The target is a DNA-binding XRE family transcriptional regulator from Bacillaceae.

Target sequence: MVRVEEKRKLEAKRIKMNMKQEEIAGRVGISRQHYNRILNGKRKPSVELAKQLGTILNVEWTIFFID

Starting antibody Fv, with heavy (HC) and light (LC) chains each numbered sequentially: VH: QVQLVQSGAEVKKPGSSVKVSCKASGGNFRRLFISWVRQAPGQGLEWMGGILIIVGYKNYAQKFQGRVTITADESTSTAYMELSSLRSEDTAVYYCARVLGRIDYASMDVWGKGTTVTVSS VL: QSVLTQPPSVSAAPGQKVTISCSGSSSKIESRSFSWYQQLPGTAPKLLIYDNNKRPSGIPDRFSGSKSGTSATLGITGLQTGDEADYYCGTWDLGNFGPQVFGGGTKLTVL

In silico complex, binder last:
């Protein structure tokens, strides 16, 4: 489950990039709902998807899996 | 808080294998990132590899590729490191540690007490 | 791969200040954060500094860290005999799931 602080930082990075959630989701081939569930810790991404999100958002991808 | 309890000391013959355990408590085992570090007598720290438990993702240091196997058992909240084809140079203290990963950094913030492995004929 | 170089030993008297250097051999280290670990005699390593300059709870502020480019420095003021230990710097290759790279360690003697 993504920590609240890490969720905030992820969303701040998206906003600074001037990208909507659906645009991030579209680049990695998932729905905006799927992206939002990952962000809120309701759904676990695959390792490959986590790496793709980490690349786009310029963050450490293991944050999606550890406390 | 997370605590890591390691198995006891081992004496092994060259050519054999050793499997060291690291039992975690005080946290969500599935969401741990456990790494293994060894220290030969009078020497520095040497990272061996690690496991991201929830997805079973592993990375091994190049030096140990082919000889080390890192696993986890969720039912017992225990990680394992097995080192095969032991040599006298493998005599060391073997530590497990929790990797705390954040967006901008990672560090080993919780350590087991170590397991001494002695390889002698 | 990357190498972190530390002096093998440093020494100073009680109450004095020391610094321990940690120099990276690769430009790739420039983007990585440094950690420092203290290993008291006969014990497991303990996290002393993370994210270049932050202290975990329970680490007194006489321990400090800094980074410049591919190099890091650990500072210890008000030296005490209980500070006699081995000190290791380290970097973690974020995004690649390690490896953890450690320096060779520095033995601090308090005379």
């Amino acid at each position: 489950m993504v920590r609240v602080e890490e969720k905030r930082k992820l969303e701040a990075k998206r906003i600074k990039m001037n990208m909507k959630q659906e645009e991030i989701a579209g680049r990695v081939g998932i729905s905006r709902q799927h992206y939002n569930r990952i962000l809120n810790g309701k759904r676990k991404p695959s390792v490959e998807l986590a790496k793709q999100l980490g690349t786009i958002l310029n963050v450490e991808w293991t944050i999606f899996f550890i406390d | 808080q997370v605590q890591l309890v390691q198995s006891g000391a081992e004496v092994k013959k060259p050519g054999s294998s050793v499997k060291v355990s690291c039992k975690a408590s005080g946290g969500n085992f599935r969401r741990l990132f456990i790494s293994w570090v060894r220290q030969a007598p009078g020497q520095g720290l040497e990272w061996m590899g690690g496991i991201l438990i929830i997805v079973g993702y592993k990375n091994y240091a190049q030096k140990f590729q082919g000889r080390v196997t890192i696993t986890a058992d969720e039912s017992t909240s225990t990680a394992y490191m097995e080192l095969s084809s032991l040599r006298s140079e493998d005599t060391a203290v073997y530590y497990c540690a929790r990797v705390l990963g954040r967006i901008d950094y990672a560090s080993m913030d919780v350590w087991g007490k170590g397991t001494t492995v002695t390889v002698s004929s | 791969q990357s190498v972190l170089t530390q002096p093998p030993s440093v020494s100073a008297a009680p109450g004095q200040k020391v610094t321990i250097s940690c120099s990276g051999s690769s430009s790739k280290i420039e983007s990585r954060s440094f950690s420092w670990y203290q290993q008291l005699p006969g014990t497991a390593p303990k996290l002393l500094i993370y994210d270049n300059n932050k202290r975990p709870s329970g680490i007194p502020d006489r321990f400090s860290g800094s980074k410049s480019g591919t190099s890091a420095t650990l500072g210890i003021t008000g030296l005490q005999t209980g500070d006699e230990a081995d000190y290791y710097c380290g970097t973690w290759d974020l995004g690649n799931f390690g490896p953890q790279v450690f320096g060779g360690g520095t033995k601090l003697t308090v005379l």

All structures and outcomes here are computed predictions, not experimental measurements.

The first candidate puts isoleucine in place of HC Gly101 in CDR-H3 and glycine in place of LC Trp92 in CDR-L3. The original glycine only grazes target Ile63 and Ile66, and the tryptophan has no lasting target contact. Predicted binding is improved, and the pair becomes the running best. HC Ile101 rests against target Glu60, while LC Gly92 stays out of contact. The added side chain may fill empty space, but this candidate cannot separate the two mutations.

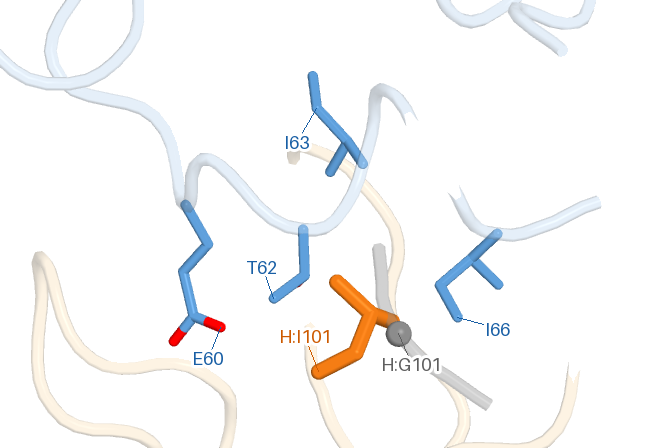
Isoleucine in place of HC Gly101 near target Glu60, Ile63 and Ile66, with the old residue gray, the new one orange and target residues blue. Only one of the repeated predictions is pictured each time, with dashes for its possible hydrogen bonds; the text counts only contacts that most of the models share.

Next comes glutamine in place of HC Arg31, a CDR-H1 residue that forms a salt bridge with target Asp67 and lies near the like charge of target Lys44. Predicted affinity is essentially unchanged, so arginine stays. Glutamine hydrogen-bonds to the Asp67 backbone, while HC Arg102 loses its own bond there. Relief from repulsion may offset the lost salt bridge.

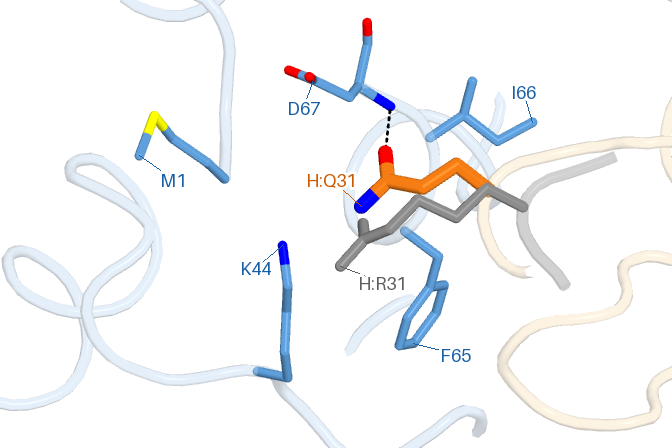
Glutamine in place of HC Arg31, with target Lys44, Ile66 and Asp67.

Tyrosine in place of HC Phe33 in CDR-H1 is paired with threonine in place of LC Gly95 in CDR-L3. The phenylalanine brushes target Thr62, and the glycine brushes target Glu60 and Trp61. Predicted binding stays about level, and neither is kept. Both new residues remain marginal, the tyrosine near target Ile66 and the threonine near Glu60. HC Tyr57 loses touch with target Lys51, and HC Ile101 with Glu60, at no evident net cost.

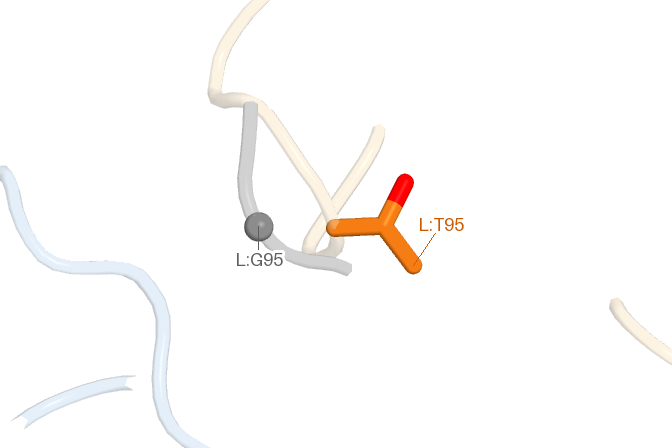
Threonine in place of LC Gly95, with no target residue close enough to be drawn.

Another candidate combines isoleucine in place of HC Val55 in CDR-H2 with asparagine in place of HC Arg102 in CDR-H3. The valine sits against target Val47 and Phe65. The arginine lies along target Glu6 and the like-charged Arg3, and hydrogen-bonds to the target's Asp67 backbone. Predicted affinity decreases, and both are dropped. HC Ile55 keeps only Phe65 and HC Asn102 only Glu6, while HC Leu52 and LC Phe97 lose target Trp61. Either mutation could be responsible.

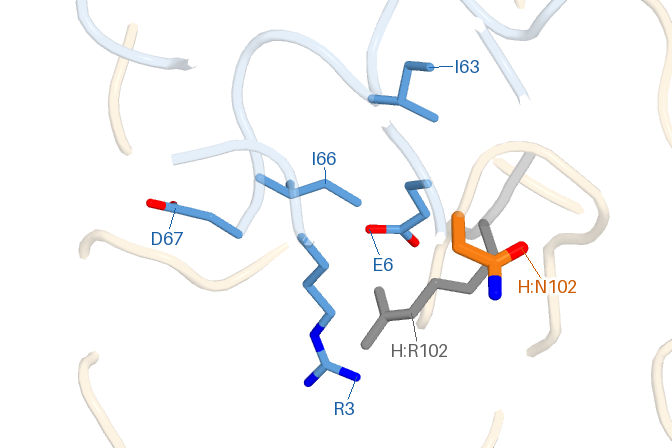
Asparagine in place of HC Arg102, with target Arg3, Glu6 and Asp67.

Histidine in place of HC Arg102 tests that position, with its contacts to target Arg3, Glu6 and Asp67, alone. Predicted binding is reduced relative to the running best. Histidine only skims the surface, and the backbone of neighboring HC Ile103 loses its hydrogen bond to Glu6. The shorter ring probably cannot match arginine's reach.

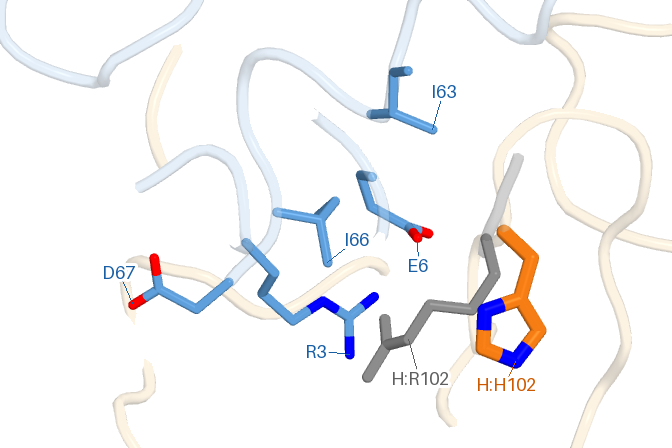
Histidine in place of HC Arg102, with target Arg3, Glu6 and Asp67.

Leucine in place of HC Arg102 offers the same target residues a purely nonpolar side chain. Predicted affinity decreases, and arginine is retained. The modelled pose is too uncertain for contacts to be read, though a side chain unable to hydrogen-bond plausibly suits this charged patch poorly.

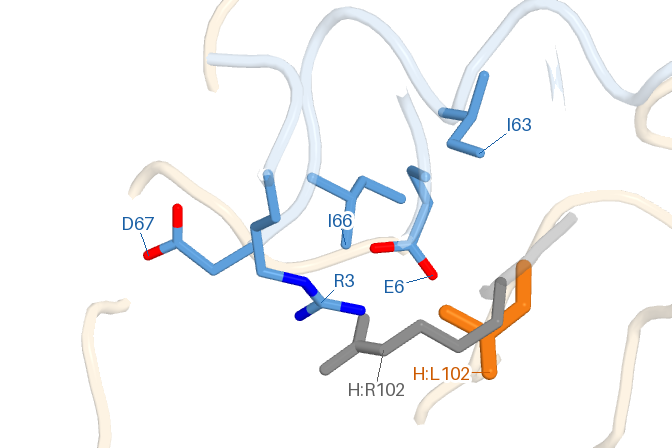
Leucine in place of HC Arg102, with target Arg3, Glu6 and Asp67.

Tyrosine in place of HC Val55 brings a large ring to the spot against target Val47 and Phe65. Predicted binding is reduced, so valine stays. Tyrosine touches both residues, HC Arg31 gains a hydrogen bond to the target's Met1 backbone, and HC Tyr57 no longer leans on target Lys51. These shifts do not clearly explain the result, but extra bulk may fit badly here.

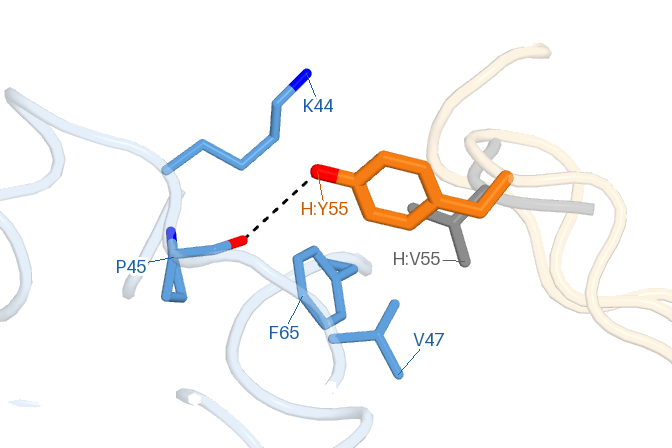
Tyrosine in place of HC Val55, with target Val47 and Phe65.

Aspartate in place of LC Gly92 adds charge at a position with no persistent target contact. Predicted affinity is about the same, and glycine remains. Aspartate also stays clear of the target, which likely explains the tolerance. Elsewhere, the LC Gly95 backbone gains a hydrogen bond to target Glu60, and HC Tyr57 loses contact with target Lys51.

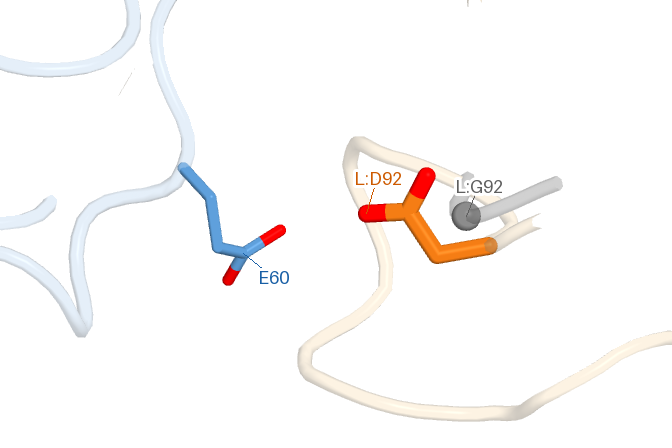
Aspartate in place of LC Gly92, with target Glu60.

With isoleucine in place of HC Phe33, a branched side chain replaces the ring that grazes target Thr62. Predicted affinity increases, making this the running best. Isoleucine nestles against both Thr62 and target Ile66. Its compact shape seems to fit where phenylalanine and tyrosine make only glancing contact.

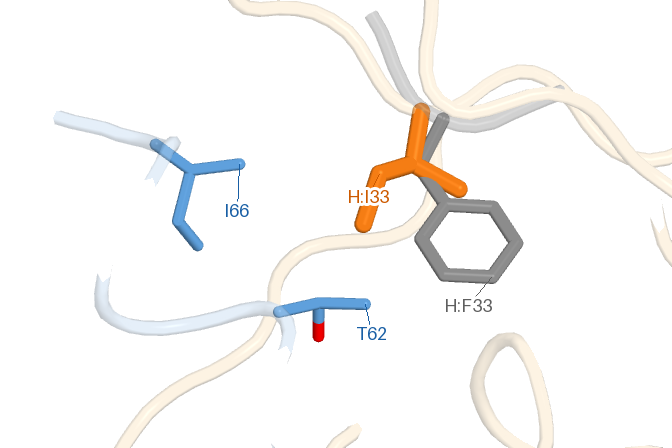
Isoleucine in place of HC Phe33, with target Thr62 and Ile66.

Glycine in place of HC Ile101 removes a side chain that now touches target Glu60 and Ile66. Predicted binding is sharply reduced, and the reversion is discarded. No reliable pose emerges. This single mutation shows that isoleucine matters in the running best, probably by filling space and perhaps by steadying CDR-H3.

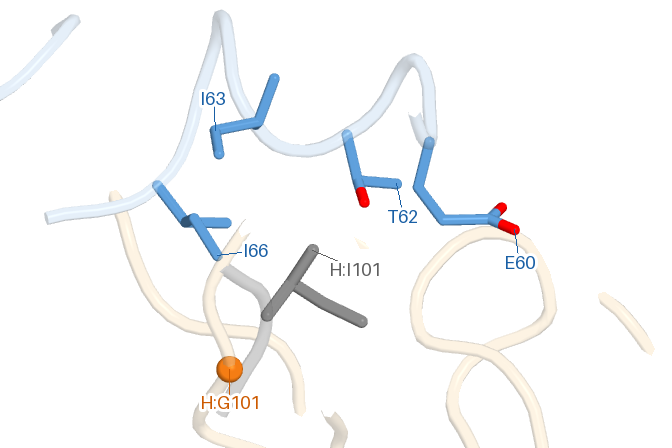
Glycine in place of HC Ile101, with target Glu60, Thr62 and Ile66.

Asparagine in place of HC Ile101 presents a polar group of similar size to target Glu60 and Ile66. Predicted affinity decreases, so isoleucine stays. Asparagine hydrogen-bonds to Glu60 and target Thr62 but gives up Ile66. The new bonds apparently do not repay the loss of nonpolar contact and the cost of stripping water from an amide.

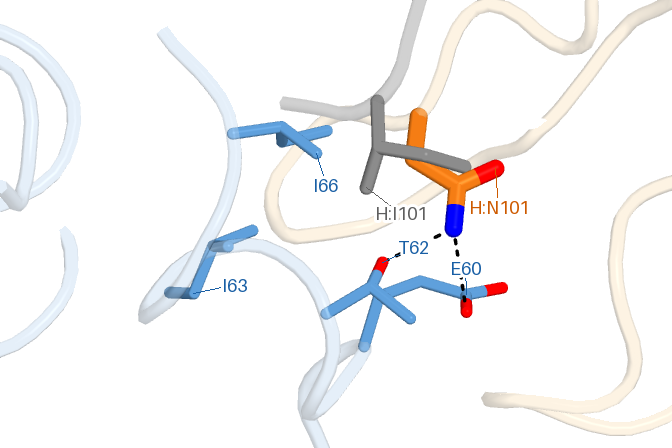
Asparagine in place of HC Ile101, with target Glu60, Thr62 and Ile66.

In CDR-H2, glycine in place of HC Leu52 comes with glutamate in place of HC Tyr57. The leucine contacts target Trp61, Thr62 and Phe65. The tyrosine covers target Val47, Lys51 and Trp61 and hydrogen-bonds to the lysine. A large decrease in predicted affinity rules the pair out. Glutamate keeps Val47 and Trp61 and forms a salt bridge with Lys51, but glycine has no stable contact, and HC Ile54 loses Phe65. Uncovering this hydrophobic patch is the likely cause, though each mutation's share is unknown.

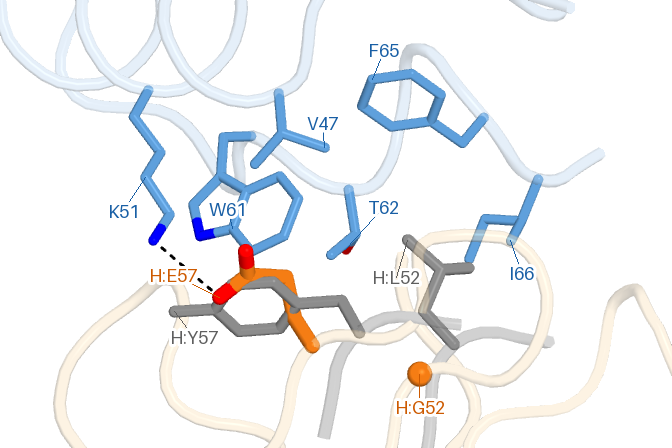
Glycine in place of HC Leu52 and glutamate in place of HC Tyr57, with target Val47, Lys51, Trp61 and Phe65.

Glutamine in place of HC Ile33 makes the residue against target Thr62 and Ile66 polar. Predicted binding is reduced, and isoleucine is kept. Glutamine hydrogen-bonds to Thr62 but leaves Ile66, and HC Arg102 loses its bond to the target's Asp67 backbone. As at HC 101, a snug nonpolar fit seems worth more than a hydrogen bond.

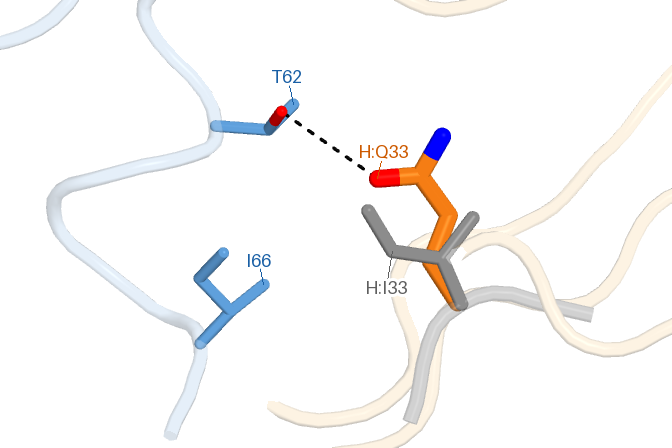
Glutamine in place of HC Ile33, with target Thr62 and Ile66.

Lysine in place of HC Tyr57 changes just the ring that spans target Val47, Lys51 and Trp61. Predicted affinity decreases, leaving the running best as it is. Lysine retains only Trp61. It probably lacks the breadth to cover the patch, and its charge may be repelled by Lys51.

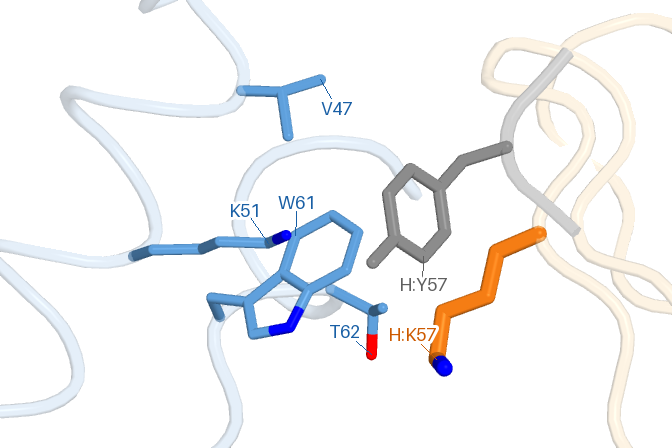
Lysine in place of HC Tyr57, with target Val47, Lys51 and Trp61.

Lysine in place of HC Arg102 is joined by tyrosine in place of LC Phe97 in CDR-L3. The arginine contacts target Arg3, Glu6 and the Asp67 backbone, and the phenylalanine rests on target Thr62. Predicted binding is greatly reduced, and neither is adopted. LC Tyr97 keeps Thr62, and its backbone hydrogen-bonds to target Glu60. HC Lys102 keeps Glu6 and the like charge near Arg3 but loses the Asp67 bond. Positive charge alone may not substitute for arginine, although the tyrosine could share the blame.

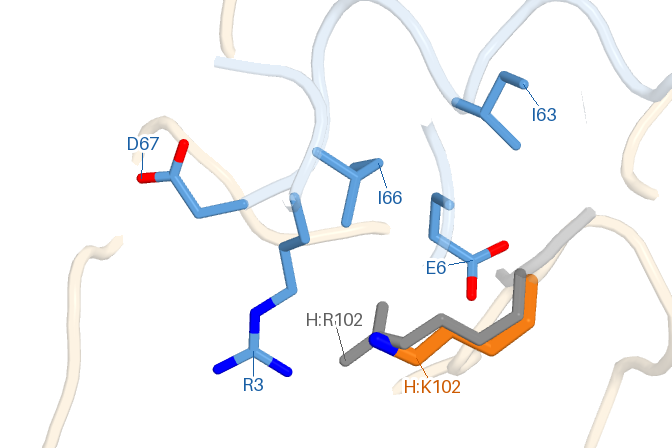
Lysine in place of HC Arg102, with target Arg3, Glu6 and Asp67.

Valine in place of HC Ile103 trims a CDR-H3 side chain that touches target Met1, Glu6, Lys9, Leu10, Lys13, Val59 and Ile63. Predicted binding is improved, and this becomes the running best. Valine gives up Met1 and Val59 but keeps the rest, including the backbone hydrogen bond to Glu6. The contacts do not explain the gain, though the smaller residue may ease crowding.

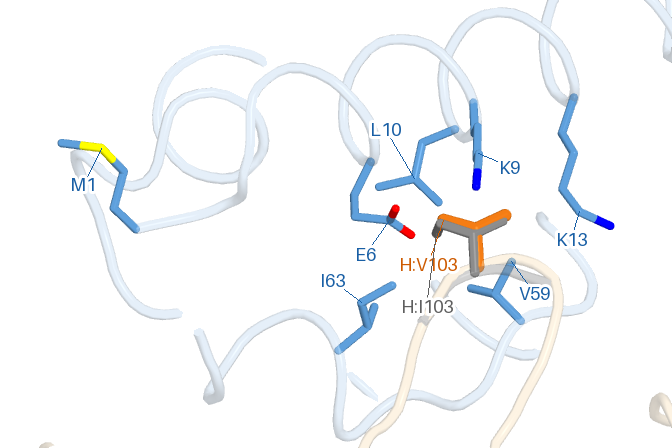
Valine in place of HC Ile103, with target Glu6, Lys9, Leu10, Lys13 and Ile63.

That candidate is the best overall, carrying HC Ile33, HC Ile101, HC Val103 and LC Gly92. Its predicted binding is greatly improved over the start, and its modelled interface is moderately confident.

Final sequence: VH: QVQLVQSGAEVKKPGSSVKVSCKASGGNFRRLIISWVRQAPGQGLEWMGGILIIVGYKNYAQKFQGRVTITADESTSTAYMELSSLRSEDTAVYYCARVLIRVDYASMDVWGKGTTVTVSS VL: QSVLTQPPSVSAAPGQKVTISCSGSSSKIESRSFSWYQQLPGTAPKLLIYDNNKRPSGIPDRFSGSKSGTSATLGITGLQTGDEADYYCGTGDLGNFGPQVFGGGTKLTVL

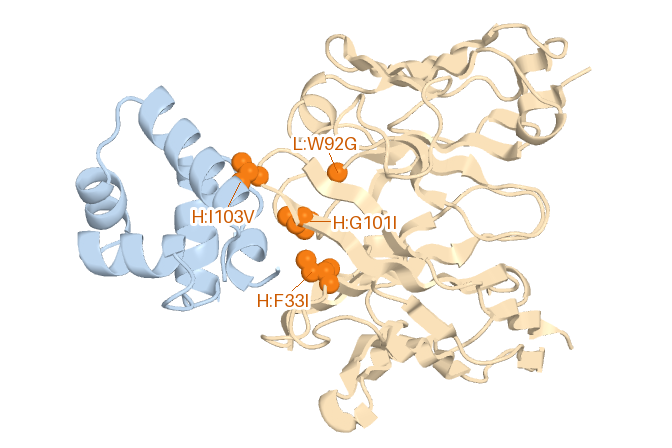
The final complex, with the target pale blue, the binder pale orange and side chains that differ from the start as orange spheres.

The predictions favor a binder that covers the target's stretch from Glu60 to Ile66 with closely fitting nonpolar side chains. They favor isoleucine at HC 33 against Thr62 and Ile66, and at HC 101 against Glu60 and Ile66. For target Val47, Trp61 and Phe65, they favor keeping HC Leu52, Ile54, a small Val55 and an aromatic Tyr57. Valine suits HC 103, beside target Leu10 and Ile63. At the charged edge, arginine is preferred at HC 102, and in the final model HC Arg31 pairs with target Asp67 and HC Asp104 with target Lys9. HC 31 also tolerates glutamine, and LC 92 accepts glycine or aspartate. The predictions weigh against polar amides at HC 33 or 101, glycine at HC 101, added bulk at HC 55, charge at HC 57 and replacing HC Arg102.